Student: This site on a bacterial two-component transcriptional regulator of the LuxR family mixes oily side chains with acidic ones and exposed backbone. How does a small helical binder cover the former while satisfying the latter?

The target sequence: MEVQADMKRIRVLLLDDHILFREGLSRLLQSEPDFEIVGVCGTSAEAIEILSRGPVDVVLLDFDLGEDHGSQLISAARGGGYSGKILMVTAGMSAAESSIALKLGASGIFLKHSPPDALVNAIRLVVSGVVWVDERVIQLIADAVNQPEDQEGHKRLTEREEQVLQAVFEGLTNKETAARLGVTEGAVKATLQHLFQKTGVRTRSQLVRVAIEGSRRTGRRF

The starting minibinder, of 66 residues: SFPFEAFIMFIRGEITYEELERYYEASYRAYEEMKARGEDVREMERLLRAVKKFLKALKKKLERAQ

Co-folded model of the target and the binder:
Amino acid sequence: MEVQADMKRIRVLLLDDHILFREGLSRLLQSEPDFEIVGVCGTSAEAIEILSRGPVDVVLLDFDLGEDHGSQLISAARGGGYSGKILMVTAGMSAAESSIALKLGASGIFLKHSPPDALVNAIRLVVSGVVWVDERVIQLIADAVNQPEDQEGHKRLTEREEQVLQAVFEGLTNKETAARLGVTEGAVKATLQHLFQKTGVRTRSQLVRVAIEGSRRTGRRF
Amino acid sequence: SFPFEAFIMFIRGEITYEELERYYEASYRAYEEMKARGEDVREMERLLRAVKKFLKALKKKLERAQ
């Protein structure tokens, strides 16, 4: 599809509380002639305020950012009358989180490890009315259908989350963890925020304590 | 958009398991026809494999519930 000479720009609201990721994504989108970033924010409250002030075609929502923002924003935006698109952009979501996001009205789920030009294409498809979900997310949901739930509705950790949690337990820095896992330091930070959200804690020290307590109770590092 | 849309409709509760299965079967037949004509079906094949895996997992779960 030719993008040259398009008069209308896709108006993007970016919700991400990691500065480096926001800067990288902003640069990527600004290099394309058909995108306009109308807002960048780090909280659901800020996002709702921006949505109230003018038209937004798509919200790019980073679910990995550790606060209770992802599912809460989807619900609040839809409840407040936002009828545009919401594309989840994530380093990883559990099968349950993915299903919930789709049920709440997410227009798609994009995995951050995909090539950058794939994200640009996914945004264009979603705005044009095509629902877009990475087939790996579909497979993740399929794999989970017959798995036992964690006790008391606790969310199951992804492999990446388990690896990061173990590294935190061992005392590794984010840089050291990124090197061990072969990922960026930003990806480690995003995973940590997701772990904070899943476990209900706000600090690394608290996260270590939860992992120790979970390991004793279930025999698993949690 | 073919199996993506049906899959998401199912997740949202807008269609039943049987309806998703029928959409899958129709999409699979279309895929076979496109493949026989020599068309590029790589993306459709990946999507169909993922949805089929999901349908198989659901069927197994339903059988255990009986």

Tutor: Every structure and effect on binding here is a computed guess, presumably reasonable but not measured. On the binder's first helix, Phe4, Phe7, Ile8 and Ile11 cover a patch including target Leu102, Val133 and Ile138, while Arg12 hydrogen-bonds to target backbone. The third helix follows the target helix from Glu135 to Asn146.

Student: What happens with arginine in place of Phe2 and methionine in place of Phe4?

Tutor: This mutant ranks higher and becomes the working design. Neither residue at loop position 2 makes steady contact. Phe4 lies against target Trp132 and Val133, whereas the flexible Met4 reaches Val133 and Ile138. That may fit better, but either mutation could be responsible.

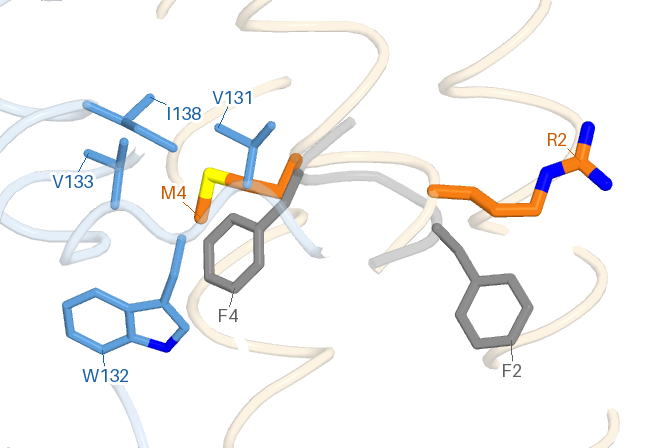
Methionine in place of Phe4 and arginine in place of Phe2, with old side chains gray, new ones orange, and target Val131, Trp132, Val133 and Ile138 blue. Here and below, any dashes link polar atoms that lie close in one sampled model; some don't hold up in repeat predictions, and the text doesn't count them.

Student: And lysine in place of Arg12, with arginine in place of Phe54?

Tutor: Computed binding goes down sharply, so neither is kept. Arg12 bonds to the backbone of target Leu102 and Ala106, and Phe54 covers target Ile141, Ala142 and Val145. The mutant cannot be placed reliably. Lysine may bridge those backbone groups poorly, and arginine brings charge to a nonpolar patch.

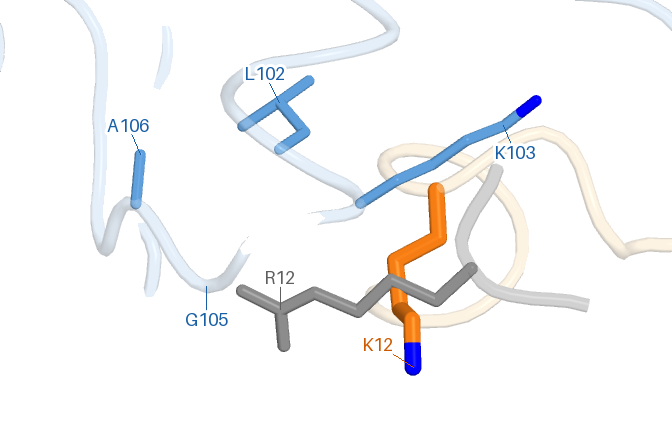
Lysine in place of Arg12, overlaid on the earlier pose beside target Leu102 and Ala106.

Student: What about serine in place of Leu58?

Tutor: It is predicted to weaken binding greatly. Leu58, on the third helix, rests against target Val145, and with serine no dependable arrangement emerges. A small hydroxyl side chain probably cannot supply that hydrophobic cover.

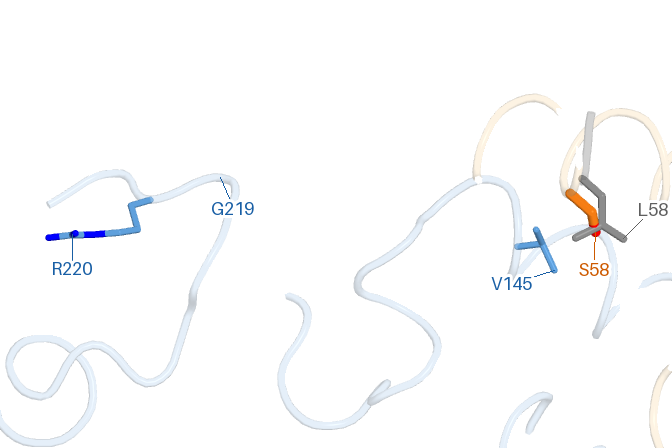
Serine in place of Leu58, with target Val145, Gly219 and Arg220.

Student: Threonine in place of Ala50?

Tutor: That ranks lower. Threonine keeps alanine's contact with target Ile138 and adds packing and a hydrogen bond to Gln139. However, binder Lys53 loses target Ala142 and its salt bridge to Asp143, and binder Ala57 loses Val145. The branched side chain may push the helices apart.

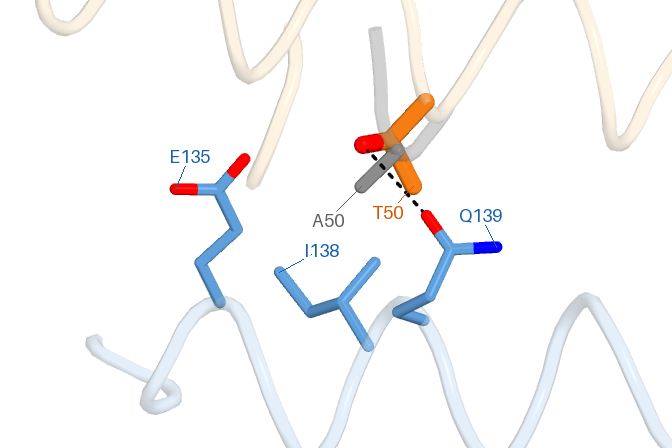
Threonine in place of Ala50, with target Glu135, Ile138 and Gln139.

Student: How do leucine in place of Phe10 and glutamate in place of Leu62 fare?

Tutor: They underperform badly in silico. Leu62 touches target Phe222, a contact glutamate gives up. Position 10 has no steady target partner either way, though Phe10 might support the binder's fold. Their effects cannot be separated.

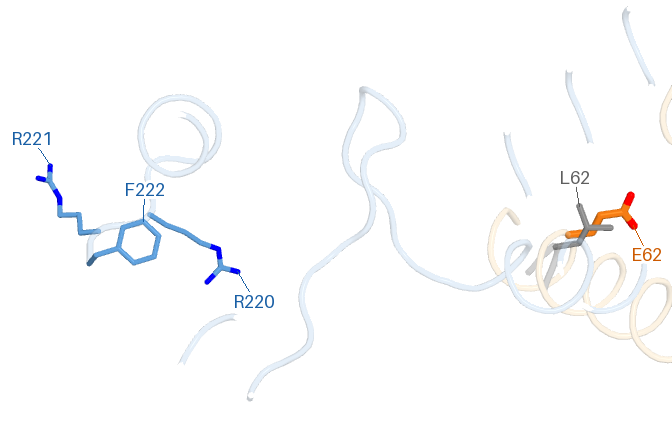
Glutamate in place of Leu62, with target Arg220, Arg221 and Phe222.

Student: Glutamate in place of Ala30, and leucine in place of Phe54?

Tutor: The pair is expected to enhance affinity, and both enter the working design. Position 30, on the second helix, stays out of contact. Leu54 retains only target Ala142 of phenylalanine's three partners, while binder Glu5 gains target Val131. These contacts do not clearly explain the gain or credit either mutation.

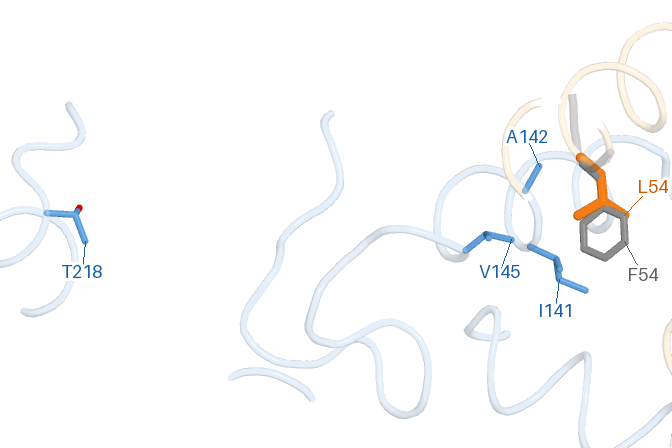
Leucine in place of Phe54, with target Ile141, Ala142 and Val145.

Student: What does leucine in place of Phe7 do?

Tutor: It ranks far lower. Phe7 sits among target Leu102, Ile138 and Ile141, and the leucine mutant has no trustworthy placement. Since leucine is also hydrophobic, the ring's size and flat shape probably matter.

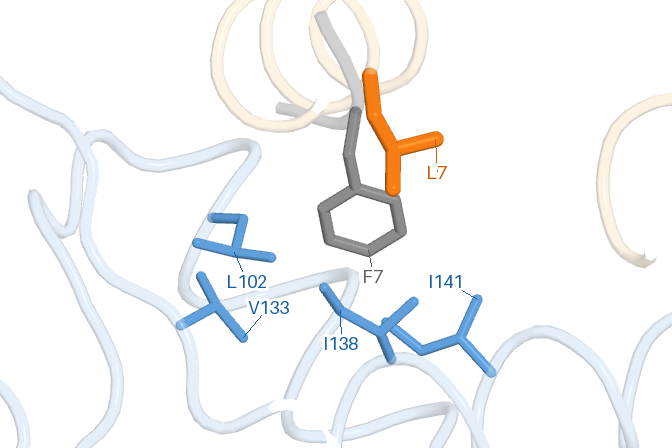
Leucine in place of Phe7, with target Leu102, Ile138 and Ile141.

Student: And glutamine in place of Met4?

Tutor: Computed binding goes up, so the working design takes Gln4. Methionine at this stage touches target Val131 and Trp132, whereas glutamine touches Val133. An amide may suit a partly exposed position, though the contacts alone do not settle why.

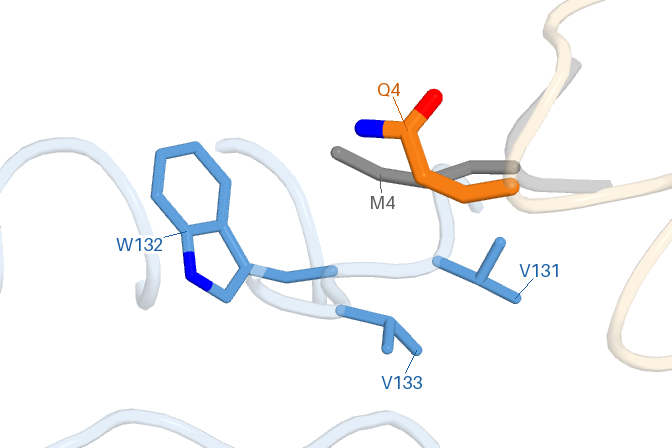
Glutamine in place of Met4, with target Val131, Trp132 and Val133.

Student: Tyrosine in place of Ala50?

Tutor: This is expected to reduce affinity severely. Ala50 nestles against target Glu135 and Ile138, and with tyrosine the complex becomes uncertain. Together with the threonine mutant, this suggests little room beyond a methyl group.

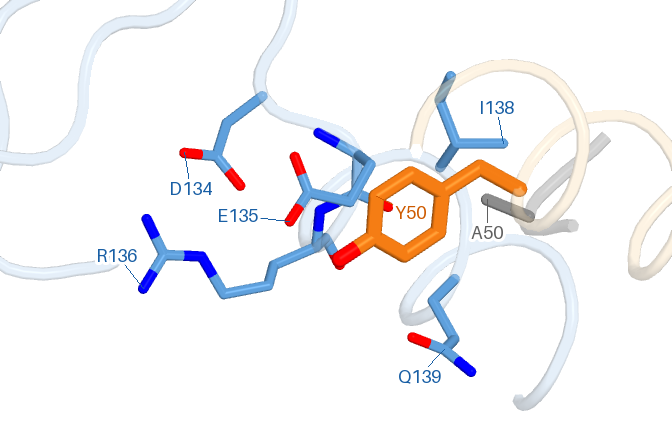
Tyrosine in place of Ala50, overlaid on the earlier pose beside target Glu135, Ile138 and Gln139.

Student: What about isoleucine in place of Arg2 with tyrosine in place of Phe7?

Tutor: That mutant ranks much lower. In the working design, Arg2 now leans on target Val130, and Phe7 meets Leu102, Ile138 and Ile141. The mutant's contacts cannot be read with confidence. Burying tyrosine's hydroxyl could be costly, but losing Arg2 may contribute.

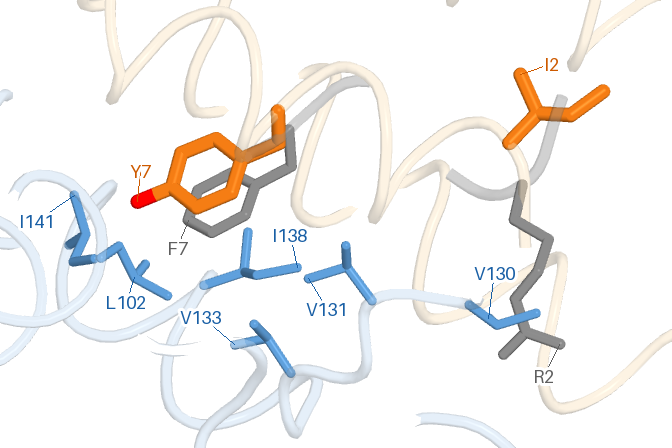
Tyrosine in place of Phe7 and isoleucine in place of Arg2, with target Leu102, Val130, Ile138 and Ile141.

Student: Glycine in place of Ile8, plus methionine in place of Leu54?

Tutor: Computed binding falls steeply. Ile8 covers target Leu102, Val131 and Val133, and Leu54 meets Ala142, but the mutant finds no convincing position. Glycine removes a side chain and tends to loosen helices, making it a plausible cause, although methionine's share is unknown.

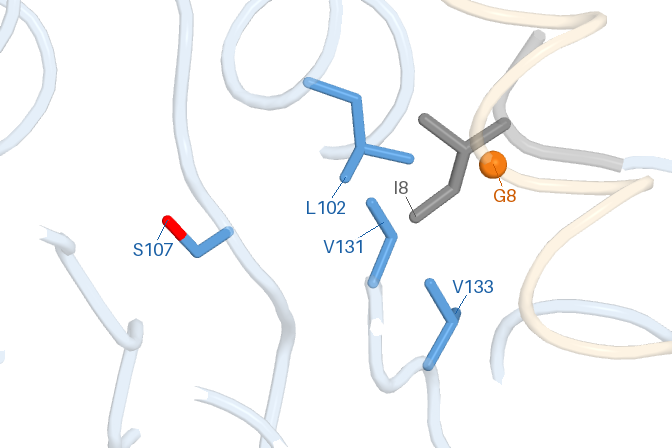
Glycine in place of Ile8, with target Leu102, Val131 and Val133.

Student: And valine in place of Ile8?

Tutor: It is predicted to strengthen binding and joins the working design. Valine, one carbon smaller, keeps target Leu102 and Val131 while releasing Val133. A compact hydrophobic group may sit more comfortably here.

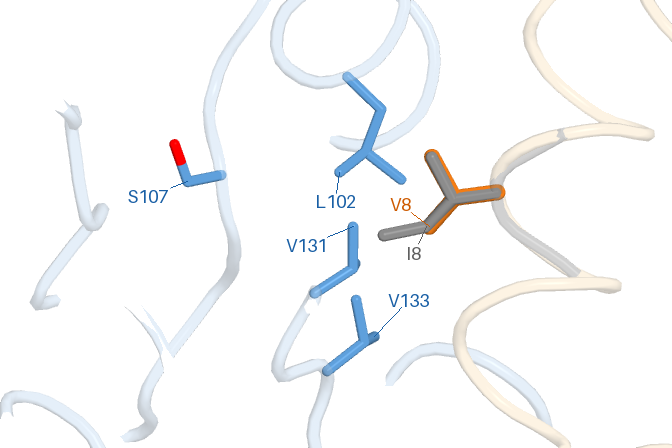
Valine in place of Ile8, with target Leu102, Val131 and Val133.

Student: Lysine in place of Leu54?

Tutor: It underperforms by a wide margin in silico. Leu54 rests on target Ala142, and lysine leaves the docking unresolved. Charge seems poorly tolerated on this nonpolar surface, consistent with the earlier mutant containing Arg54.

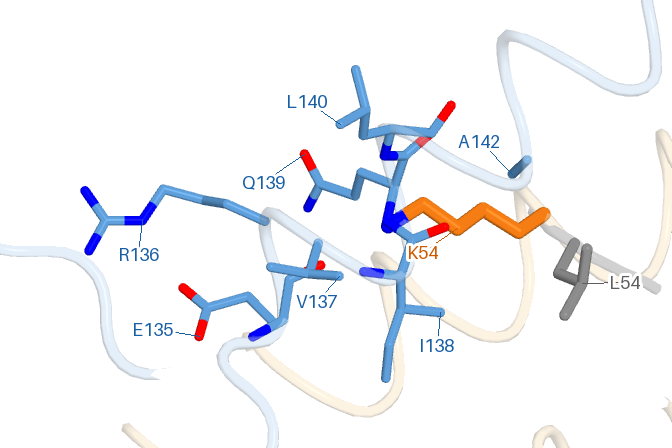
Lysine in place of Leu54, overlaid on the earlier pose beside target Ile138, Gln139 and Ala142.

Student: How about proline in place of both Leu58 and Arg64?

Tutor: The pair ranks far lower. Pro58 only grazes target Val145, and Pro64 loses arginine's faint contact with Asn146. The binder shifts: its Leu47 leaves target Glu135, and its Ala50 and Val51 leave Ile138. Binder Gln4 gains a hydrogen bond to target Val133's backbone and Phe7 reaches Ala142, but binder Glu43 approaches the like-charged Glu135. Proline probably distorts the third helix.

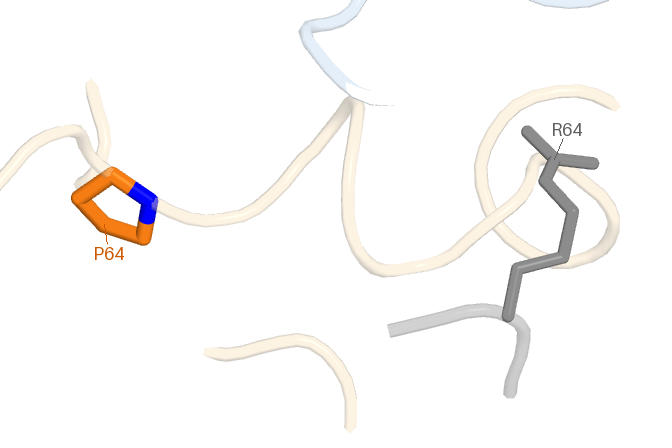
Proline in place of Arg64, with the earlier binder overlaid on the new pose and no target residue near enough to draw.

Student: Methionine in place of Leu47?

Tutor: Computed binding is essentially unchanged, and the working design keeps leucine. Both side chains lie against target Glu135, so they seem to serve similarly. Binder Gln4 loses its contact with target Val133, without evident cost.

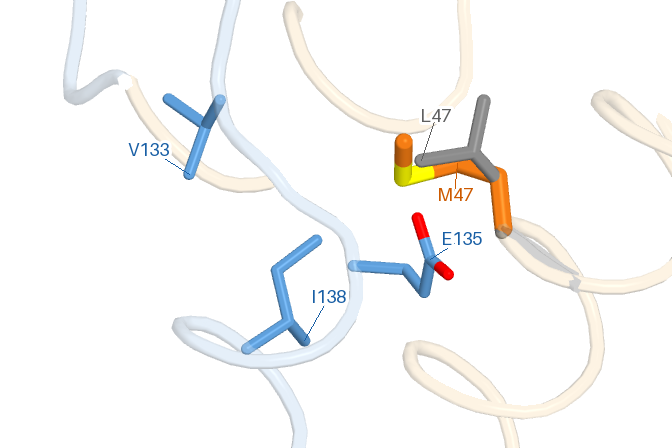
Methionine in place of Leu47, with target Val133, Glu135 and Ile138.

Student: And histidine in place of Phe7, with valine in place of Arg46?

Tutor: They are predicted to weaken binding greatly, and neither is kept. Phe7 presses on target Ile138 and Ile141, while Arg46 forms a salt bridge with Glu135. The mutant has no reliable bound structure. Histidine is more polar and valine cannot pair with an acid, so either could matter.

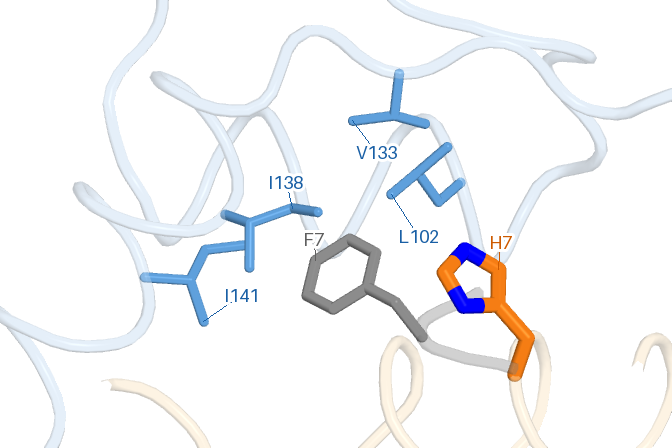
Histidine in place of Phe7, overlaid on the earlier pose beside target Leu102, Ile138 and Ile141.

Student: Which design ranks highest overall?

Tutor: The working design with Arg2, Gln4, Val8, Glu30 and Leu54. It ranks far above the start, and its interface is confidently predicted.

Its sequence: SRPQEAFVMFIRGEITYEELERYYEASYREYEEMKARGEDVREMERLLRAVKKLLKALKKKLERAQ

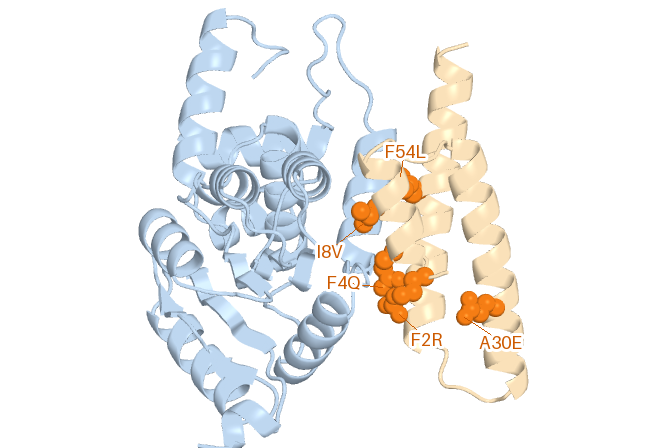
The whole final complex, with the target pale blue, the binder pale orange and side chains that differ from the start as orange spheres.

Student: So what does this target want from a binder?

Tutor: The predictions favor two helices presenting a closely fitted hydrophobic face. On the first, they prefer phenylalanine at 7 against target Ile138 and Ile141, and compact valine at 8 against Leu102 and Val131. Binder Ile11 packs alongside, position 4 accepts polar glutamine, and Arg12 bonds to target backbone.

On the third helix, they favor tiny alanine at 50 and leucines at 54 and 58, over target Ala142 and Val145. Binder Arg46 and Lys53 pair with target Glu135 and Asp143, though no mutant isolates those bridges. The predictions argue against replacing Phe7, adding bulk at 50, positive charge at 54 or a small polar group at 58 and, on the evidence of paired mutations, against glycine or proline in the contacting helices.